# Editing a nanobody against an EfeO-type cupredoxin-like protein

Target, an EfeO-type cupredoxin-like domain-containing protein from Nocardioides (possibly one domain of it): MALICLVGAALSACGTDDGSDGGSDGDQGSEEPVVVQITFEDGEVEPNGDRIEVGAGQPIDFEITADEPGAIHIHSDPEEEITYEAGTRTFEIEIARPGVVEVESHNLDQVIVQLEVK

Starting nanobody: QVQLVESGGGLVQAGGSLRLSCAASGSNFEKYNLGWYRQAPGKERELVAAISSGGTIRYYADSVKGRFTISRDNAKNTVYLQMNSLKPEDTAVYYCAALDPDSLELYWGQGTQVTVSS

The site centred on the target's strand segments Glu80 to Thr83 and Arg89 to Ile93, where glutamates lay beside the hydrophobic Ile82, Phe91 and Ile93. The nanobody initially met it mostly through CDR2. Numbering is sequential along each chain and follows no antibody scheme.

All structures and binding changes were computed, not measured. Each step edited the parent, meaning the best nanobody so far.

## Isoleucine 57 to glutamate

Ile57 in CDR2 rested against the target's Glu80, Ile82, Phe91 and Ile93. The bottom line was poorer predicted binding. No reliable pose emerged, but a carboxylate probably suited neither the hydrophobic patch nor the nearby Glu80.

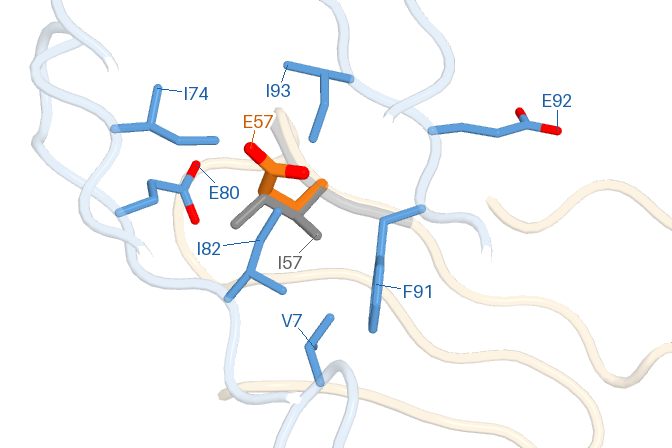
Isoleucine 57 (gray) to glutamate (orange), overlaid on the parent's pose, with target Glu80, Ile82, Phe91 and Ile93 in blue. Each close-up shows one of several predicted models, with close polar atoms joined by dashes; the text counts only contacts that most of the models share.

## Isoleucine 51 to leucine and isoleucine 57 to arginine

In CDR2, Ile51 had no steady target contact, while Ile57 covered the hydrophobic patch. Basically, the pair pushed predicted binding downward. The variant could not be placed with confidence. A long, charged side chain may have fitted the patch poorly, though neither edit was isolated.

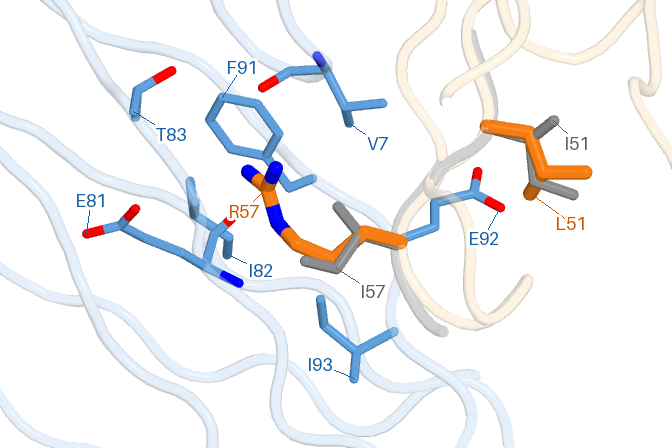
Isoleucine 51 to leucine and isoleucine 57 to arginine on the parent's pose, with target Ile82, Phe91 and Ile93.

## Leucine 99 to isoleucine

Leu99 in CDR3 touched target Leu6. Computed against the parent, the outcome was positive for binding, and the edit was kept.

The pose shifted. Ile99 met target Thr83, and the nanobody's Ala50 left target Val7. Asn33 in CDR1 now lay against target Ile82 and hydrogen-bonded to the backbone of Glu81 and Thr83. The gain probably reflected this fuller engagement of the strand.

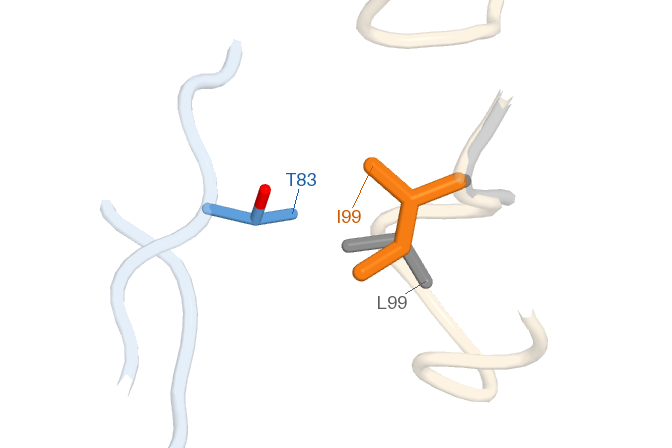
Leucine 99 to isoleucine beside target Thr83, with the old binder laid onto the new pose.

## Leucine 104 to phenylalanine

Leu104 in CDR3 sat against target Pro69 and Gly70. The bottom line was much poorer predicted binding. No dependable pose was found; the rigid ring may have been too bulky for this surface.

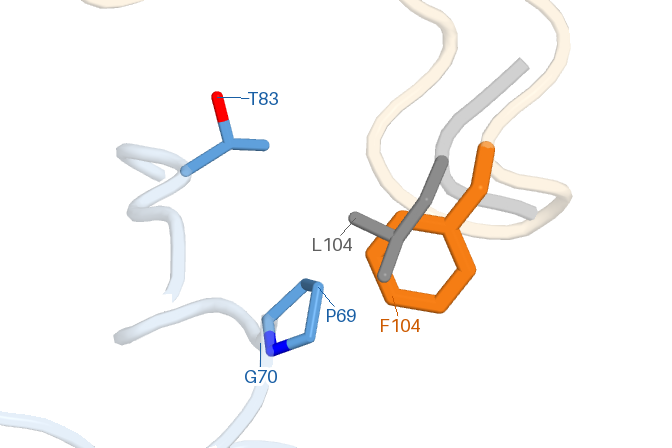
Leucine 104 to phenylalanine on the parent's pose, with target Pro69, Gly70 and Thr83.

## Glycine 54 to glutamate

The backbone of Gly54 in CDR2 hydrogen-bonded to target Glu80. In essence, the edit moved predicted binding downward. The pose was uncertain, but glutamate could have repelled Glu80 or strained a turn that relied on glycine's flexibility.

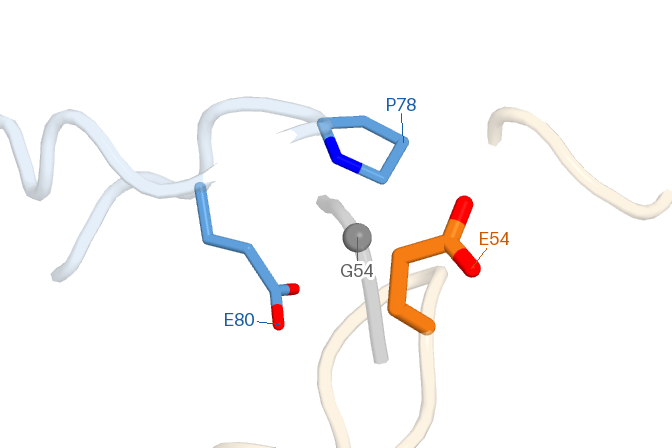
Glycine 54 to glutamate, with target Pro78 and Glu80.

## Isoleucine 57 to threonine and arginine 58 to lysine

Ile57 occupied the hydrophobic patch, and its CDR2 neighbour Arg58 paired backbone to backbone with target Glu92. Against the parent, computed binding was about flat, and neither edit was kept.

Thr57 still touched target Ile82, Phe91 and Ile93, and it hydrogen-bonded to Glu80. Lys58 preserved the backbone pairing. Threonine branches at the beta carbon as isoleucine does, which may have let it stand in.

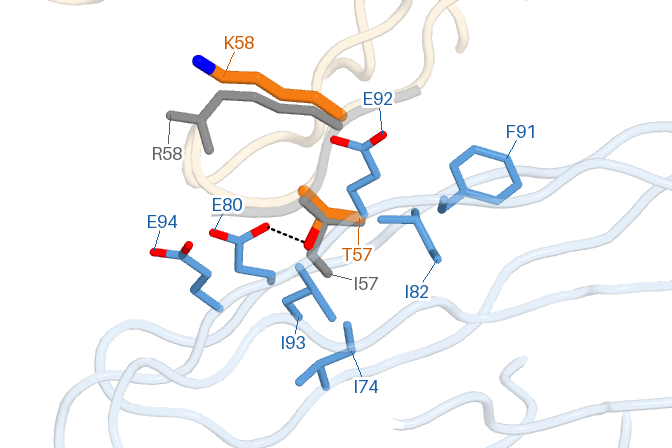
Isoleucine 57 to threonine and arginine 58 to lysine, with target Glu80, Ile82, Phe91 and Glu92.

## Serine 52 to lysine

Ser52 in CDR2 hydrogen-bonded to target Glu80. The bottom line was a large loss of predicted binding, with no trustworthy pose. Although its charge complemented the acidic strand, lysine probably lacked room so close to the target.

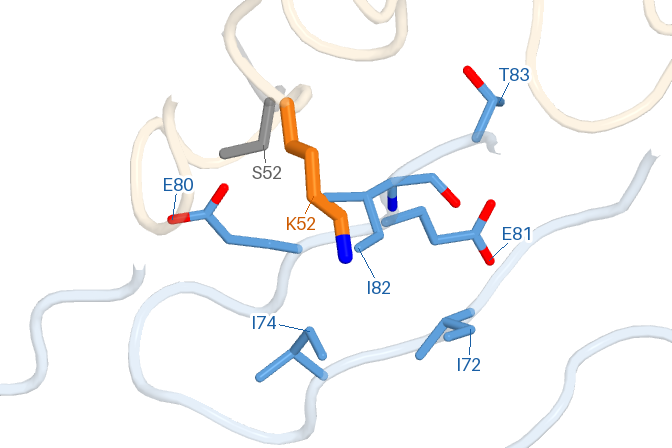
Serine 52 to lysine on the parent's pose, with target Glu80, Glu81 and Ile82.

## Serine 52 to glycine and threonine 56 to glycine

Both CDR2 side chains hydrogen-bonded to target Glu80, as did the backbone of Thr56. Basically, the pair pushed predicted binding sharply upward, and the variant became the parent.

Gly52 only grazed the strand, and Gly56 kept the backbone bond. The nanobody's Ser53 gained backbone pairing with target Glu81, Asn33 gained a hydrogen bond to target Thr83, and Ile57 reached target Phe62. Removing side chains probably let the loop settle closer, though neither edit could be credited alone.

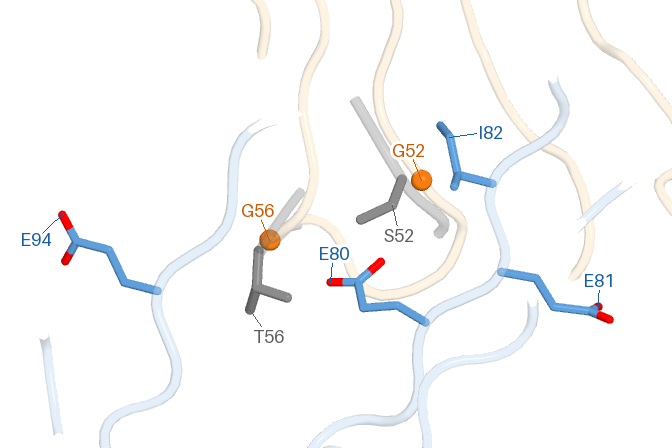
Serine 52 and threonine 56 to glycine, with target Glu80, Glu81, Ile82 and Glu94.

## Arginine 58 to lysine

Arg58 held target Glu92 through a bond between their backbones. The computed outcome against the parent was roughly flat, so arginine stayed. Lysine made the same bond, as expected for a contact that did not involve the side chain.

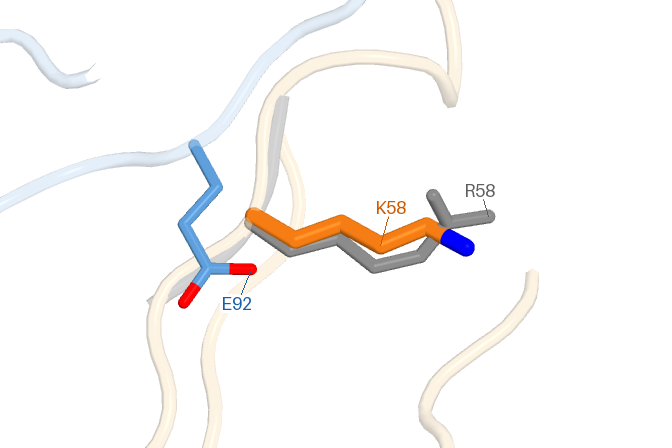
Arginine 58 to lysine, with target Glu92.

## Isoleucine 57 to leucine and isoleucine 99 to phenylalanine

Ile57 touched target Phe62, Glu80, Ile82, Phe91 and Ile93, while Ile99 touched target Thr83. The bottom line on this pair was far poorer predicted binding.

The pose moved. Leu57 lost target Phe62, Phe91 and its backbone bond to Glu80, Phe99 found no steady partner, and the nanobody's Asn33 lost target Ile82 and Thr83. Both replacements were hydrophobic, so shape was the likely problem, at either position or both.

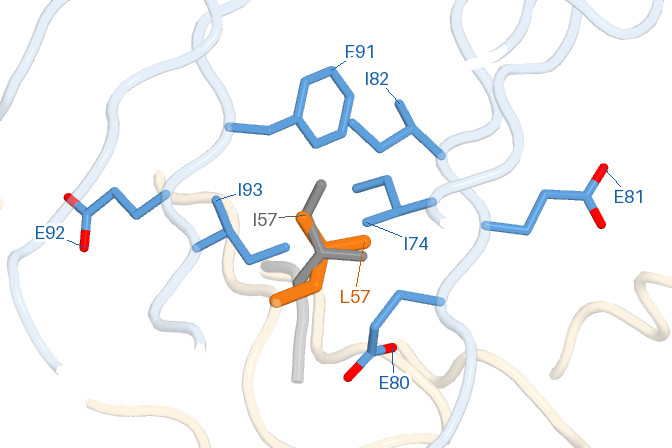
Isoleucine 57 to leucine, with target Glu80, Ile82, Phe91 and Ile93.

## Serine 53 to glycine

Ser53 in CDR2 bonded to the backbone of target Glu81 through both its own backbone and its hydroxyl. Put simply, the edit drove predicted binding steeply downward.

Gly53 merely brushed target Glu80, and the nanobody's Asn33 lost contacts with target Ile82 and Thr83. Serine had probably held the loop in register with the strand.

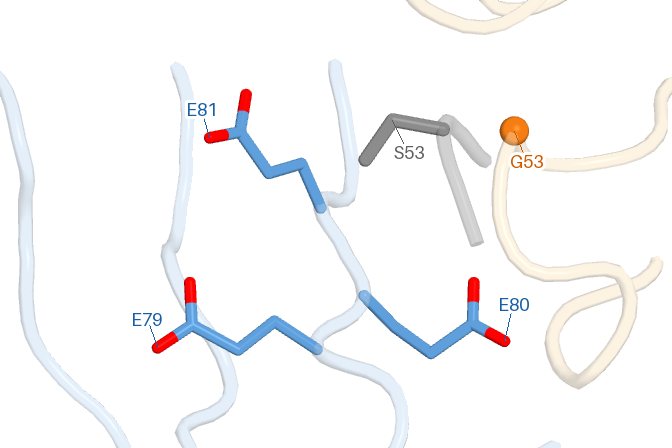
Serine 53 to glycine, with target Glu79, Glu80 and Glu81.

## Asparagine 33 to serine

Asn33 in CDR1 lay against target Ile82 and Thr83, bonding to the backbone of Glu81 and Thr83 and to the Thr83 side chain. Computed against the parent, the outcome was positive for binding, and serine was carried forward.

Ser33 kept only the packing and side-chain bond with Thr83. The nanobody's Ser53 gained a backbone bond to target Glu80, and its Asp102 no longer sat near the like-charged target Glu81. These adjustments may have helped, but the contacts did not clearly explain the gain.

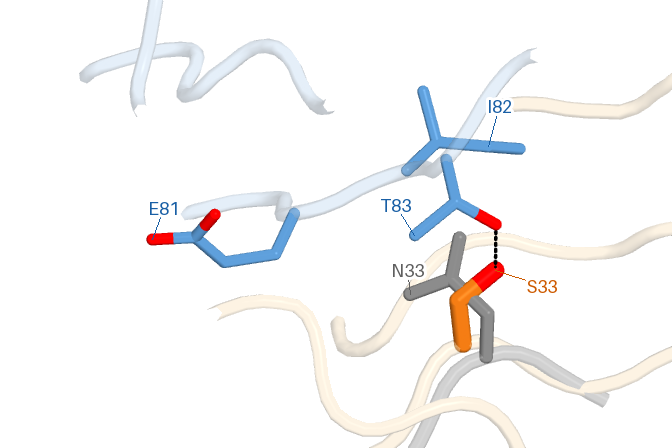
Asparagine 33 to serine, with target Glu81, Ile82 and Thr83.

## Glycine 55 to arginine and tyrosine 59 to threonine

In CDR2, the Gly55 backbone bonded to target Glu80, and Tyr59 leaned on target Arg89 and Phe91. The bottom line was much weaker predicted binding.

Those contacts survived, and Thr59 added a bond to the backbone of target Thr90, so the contacts left the loss unexplained. A stiffer turn or the missing aromatic surface could have been responsible.

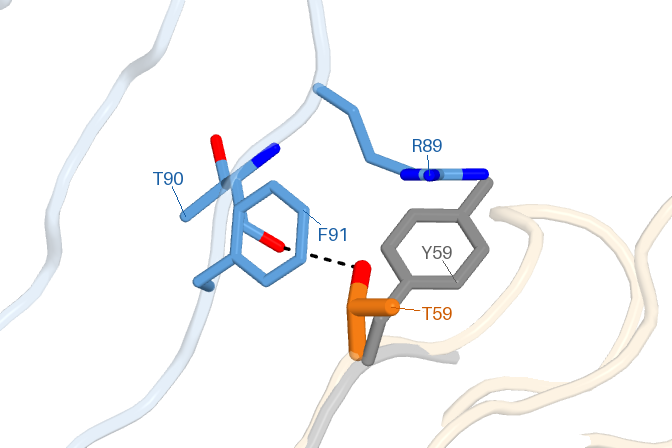
Tyrosine 59 to threonine, with target Arg89, Thr90 and Phe91.

## Isoleucine 57 to asparagine

Ile57 filled the patch around target Phe62, Ile82, Phe91 and Ile93. Basically, the edit sent predicted binding far downward, and no convincing pose remained. A polar amide without beta branching was probably a poor match for this hydrophobic surface.

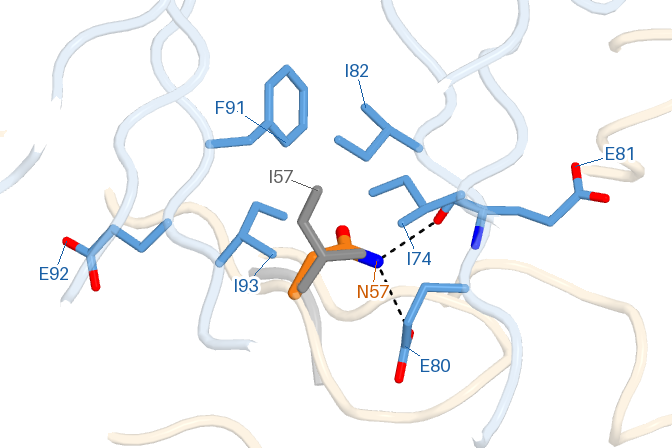
Isoleucine 57 to asparagine, with target Glu80, Ile82, Phe91 and Ile93.

## Aspartate 102 to glutamine

Asp102 in CDR3 hydrogen-bonded to target His106. Computed binding came out about level with the parent, which was retained.

Gln102 only skimmed His106. The nanobody's Ser33 lost its bond to target Thr83, and framework Lys65 lost its salt bridge to target Glu92, suggesting that these polar contacts contributed little overall.

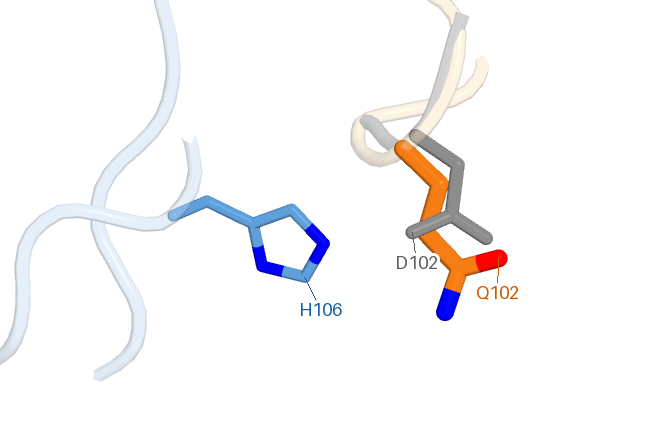
Aspartate 102 to glutamine, with target His106.

## Serine 33 to glutamate

Ser33 touched and hydrogen-bonded to target Thr83. The bottom line was essentially unaffected predicted binding, so serine stayed.

Glu33 added contacts with target Ile82 and the Thr83 backbone, and the nanobody's Leu104 reached Thr83. However, its Asp102 again approached target Glu81, and framework contacts with target Glu85, Arg89 and Glu92 disappeared. Gains and losses may have cancelled.

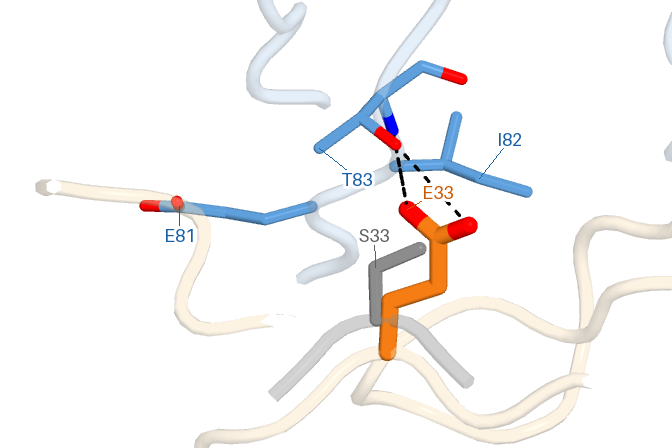
Serine 33 to glutamate, with target Glu81, Ile82 and Thr83.

## Isoleucine 99 to serine and proline 101 to phenylalanine

In CDR3, Ile99 rested on target Thr83 and Pro101 on target Glu81. In effect, the pair moved predicted binding almost nowhere and was not kept.

Ser99 touched and hydrogen-bonded to Thr83, while Phe101 spread across target Glu81 to Thr83. The nanobody's Ser53 and Ile57 lost backbone bonds to target Glu80, perhaps offsetting the added packing.

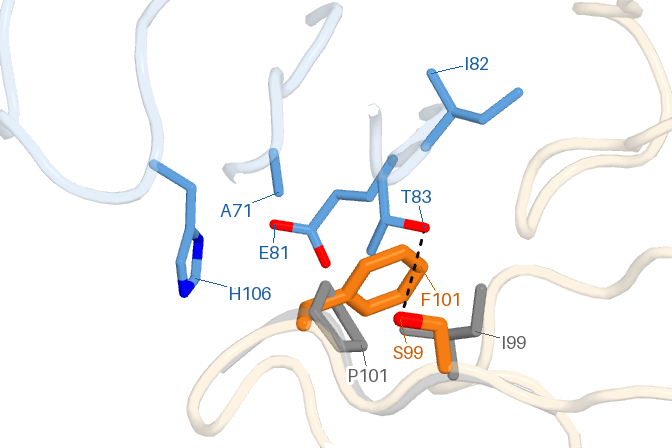
Isoleucine 99 to serine and proline 101 to phenylalanine, with target Glu81, Ile82 and Thr83.

## Glycine 56 to serine

Gly56 bonded to target Glu80 through its backbone. Against the parent, the computed outcome was about flat, and glycine stayed. Ser56 kept that bond, added a hydroxyl bond to Glu80 and touched target Ile93. A small side chain apparently fitted without net benefit.

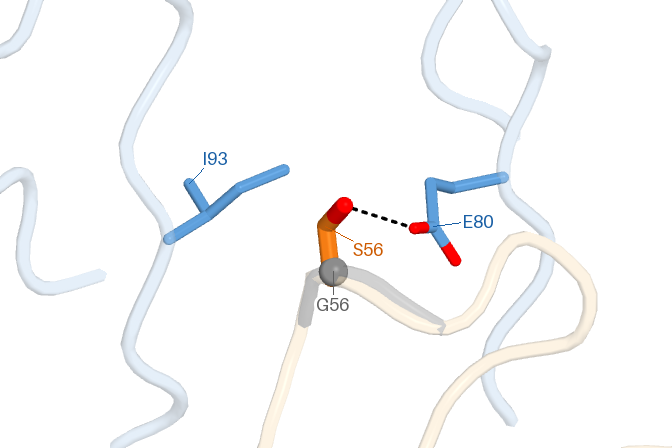
Glycine 56 to serine, with target Glu80 and Ile93.

## Glycine 52 to lysine

Gly52 made only glancing contact with target Glu80, Glu81 and Ile82. The bottom line was far poorer predicted binding, without a reliable pose. As with the earlier lysine here, bulk probably kept CDR2 off the strand.

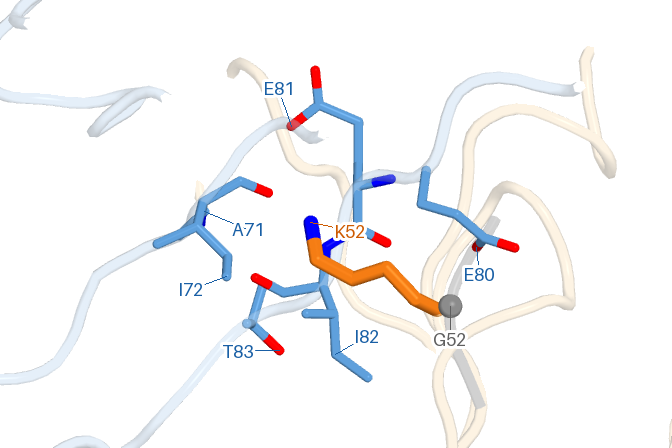
Glycine 52 to lysine on the parent's pose, with target Glu80, Glu81 and Ile82.

## The resulting design and the target's preferences

The best design combined asparagine 33 to serine, serine 52 to glycine, threonine 56 to glycine and leucine 99 to isoleucine. Its interface was confidently modelled, and its predicted binding was far better than at the start.

Final nanobody: QVQLVESGGGLVQAGGSLRLSCAASGSNFEKYSLGWYRQAPGKERELVAAIGSGGGIRYYADSVKGRFTISRDNAKNTVYLQMNSLKPEDTAVYYCAAIDPDSLELYWGQGTQVTVSS

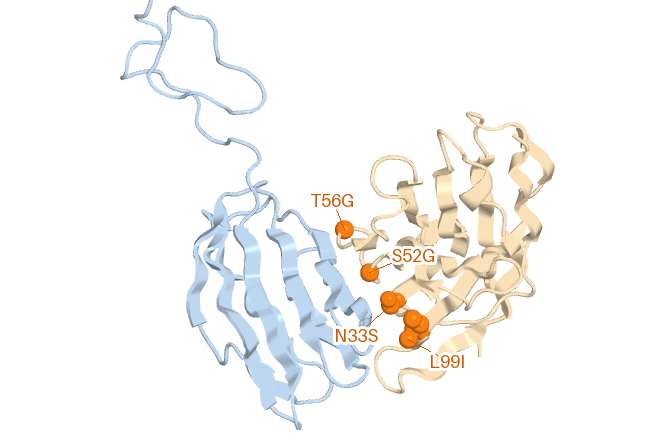
The final complex, with the target pale blue, the nanobody pale orange and the changed side chains as orange spheres.

The predictions favored a compact CDR2 whose backbone, from Ser53 through Ile57, hydrogen-bonded to target Glu80, with Ser53 and Arg58 pairing with the target backbone at Glu81 and Glu92. This arrangement did best with little bulk at nanobody position 52, serine at 53, glycines at 54 and 55, and glycine or serine at 56. Position 57 suited a beta-branched side chain on the hydrophobic patch, with Tyr59 nearby, although positions 55 and 59 were only edited together.

Around target Thr83, the predictions allowed more variety. Serine or glutamate served at nanobody position 33, and at 99 isoleucine beat leucine, while serine was tolerated alongside Phe101. They disfavored lysine at 52, glycine at 53, glutamate at 54, charge or an amide at 57, and phenylalanine at 104. Overall, close backbone fit appeared to matter more than extra hydrogen bonds or positive charge placed near the target's glutamates.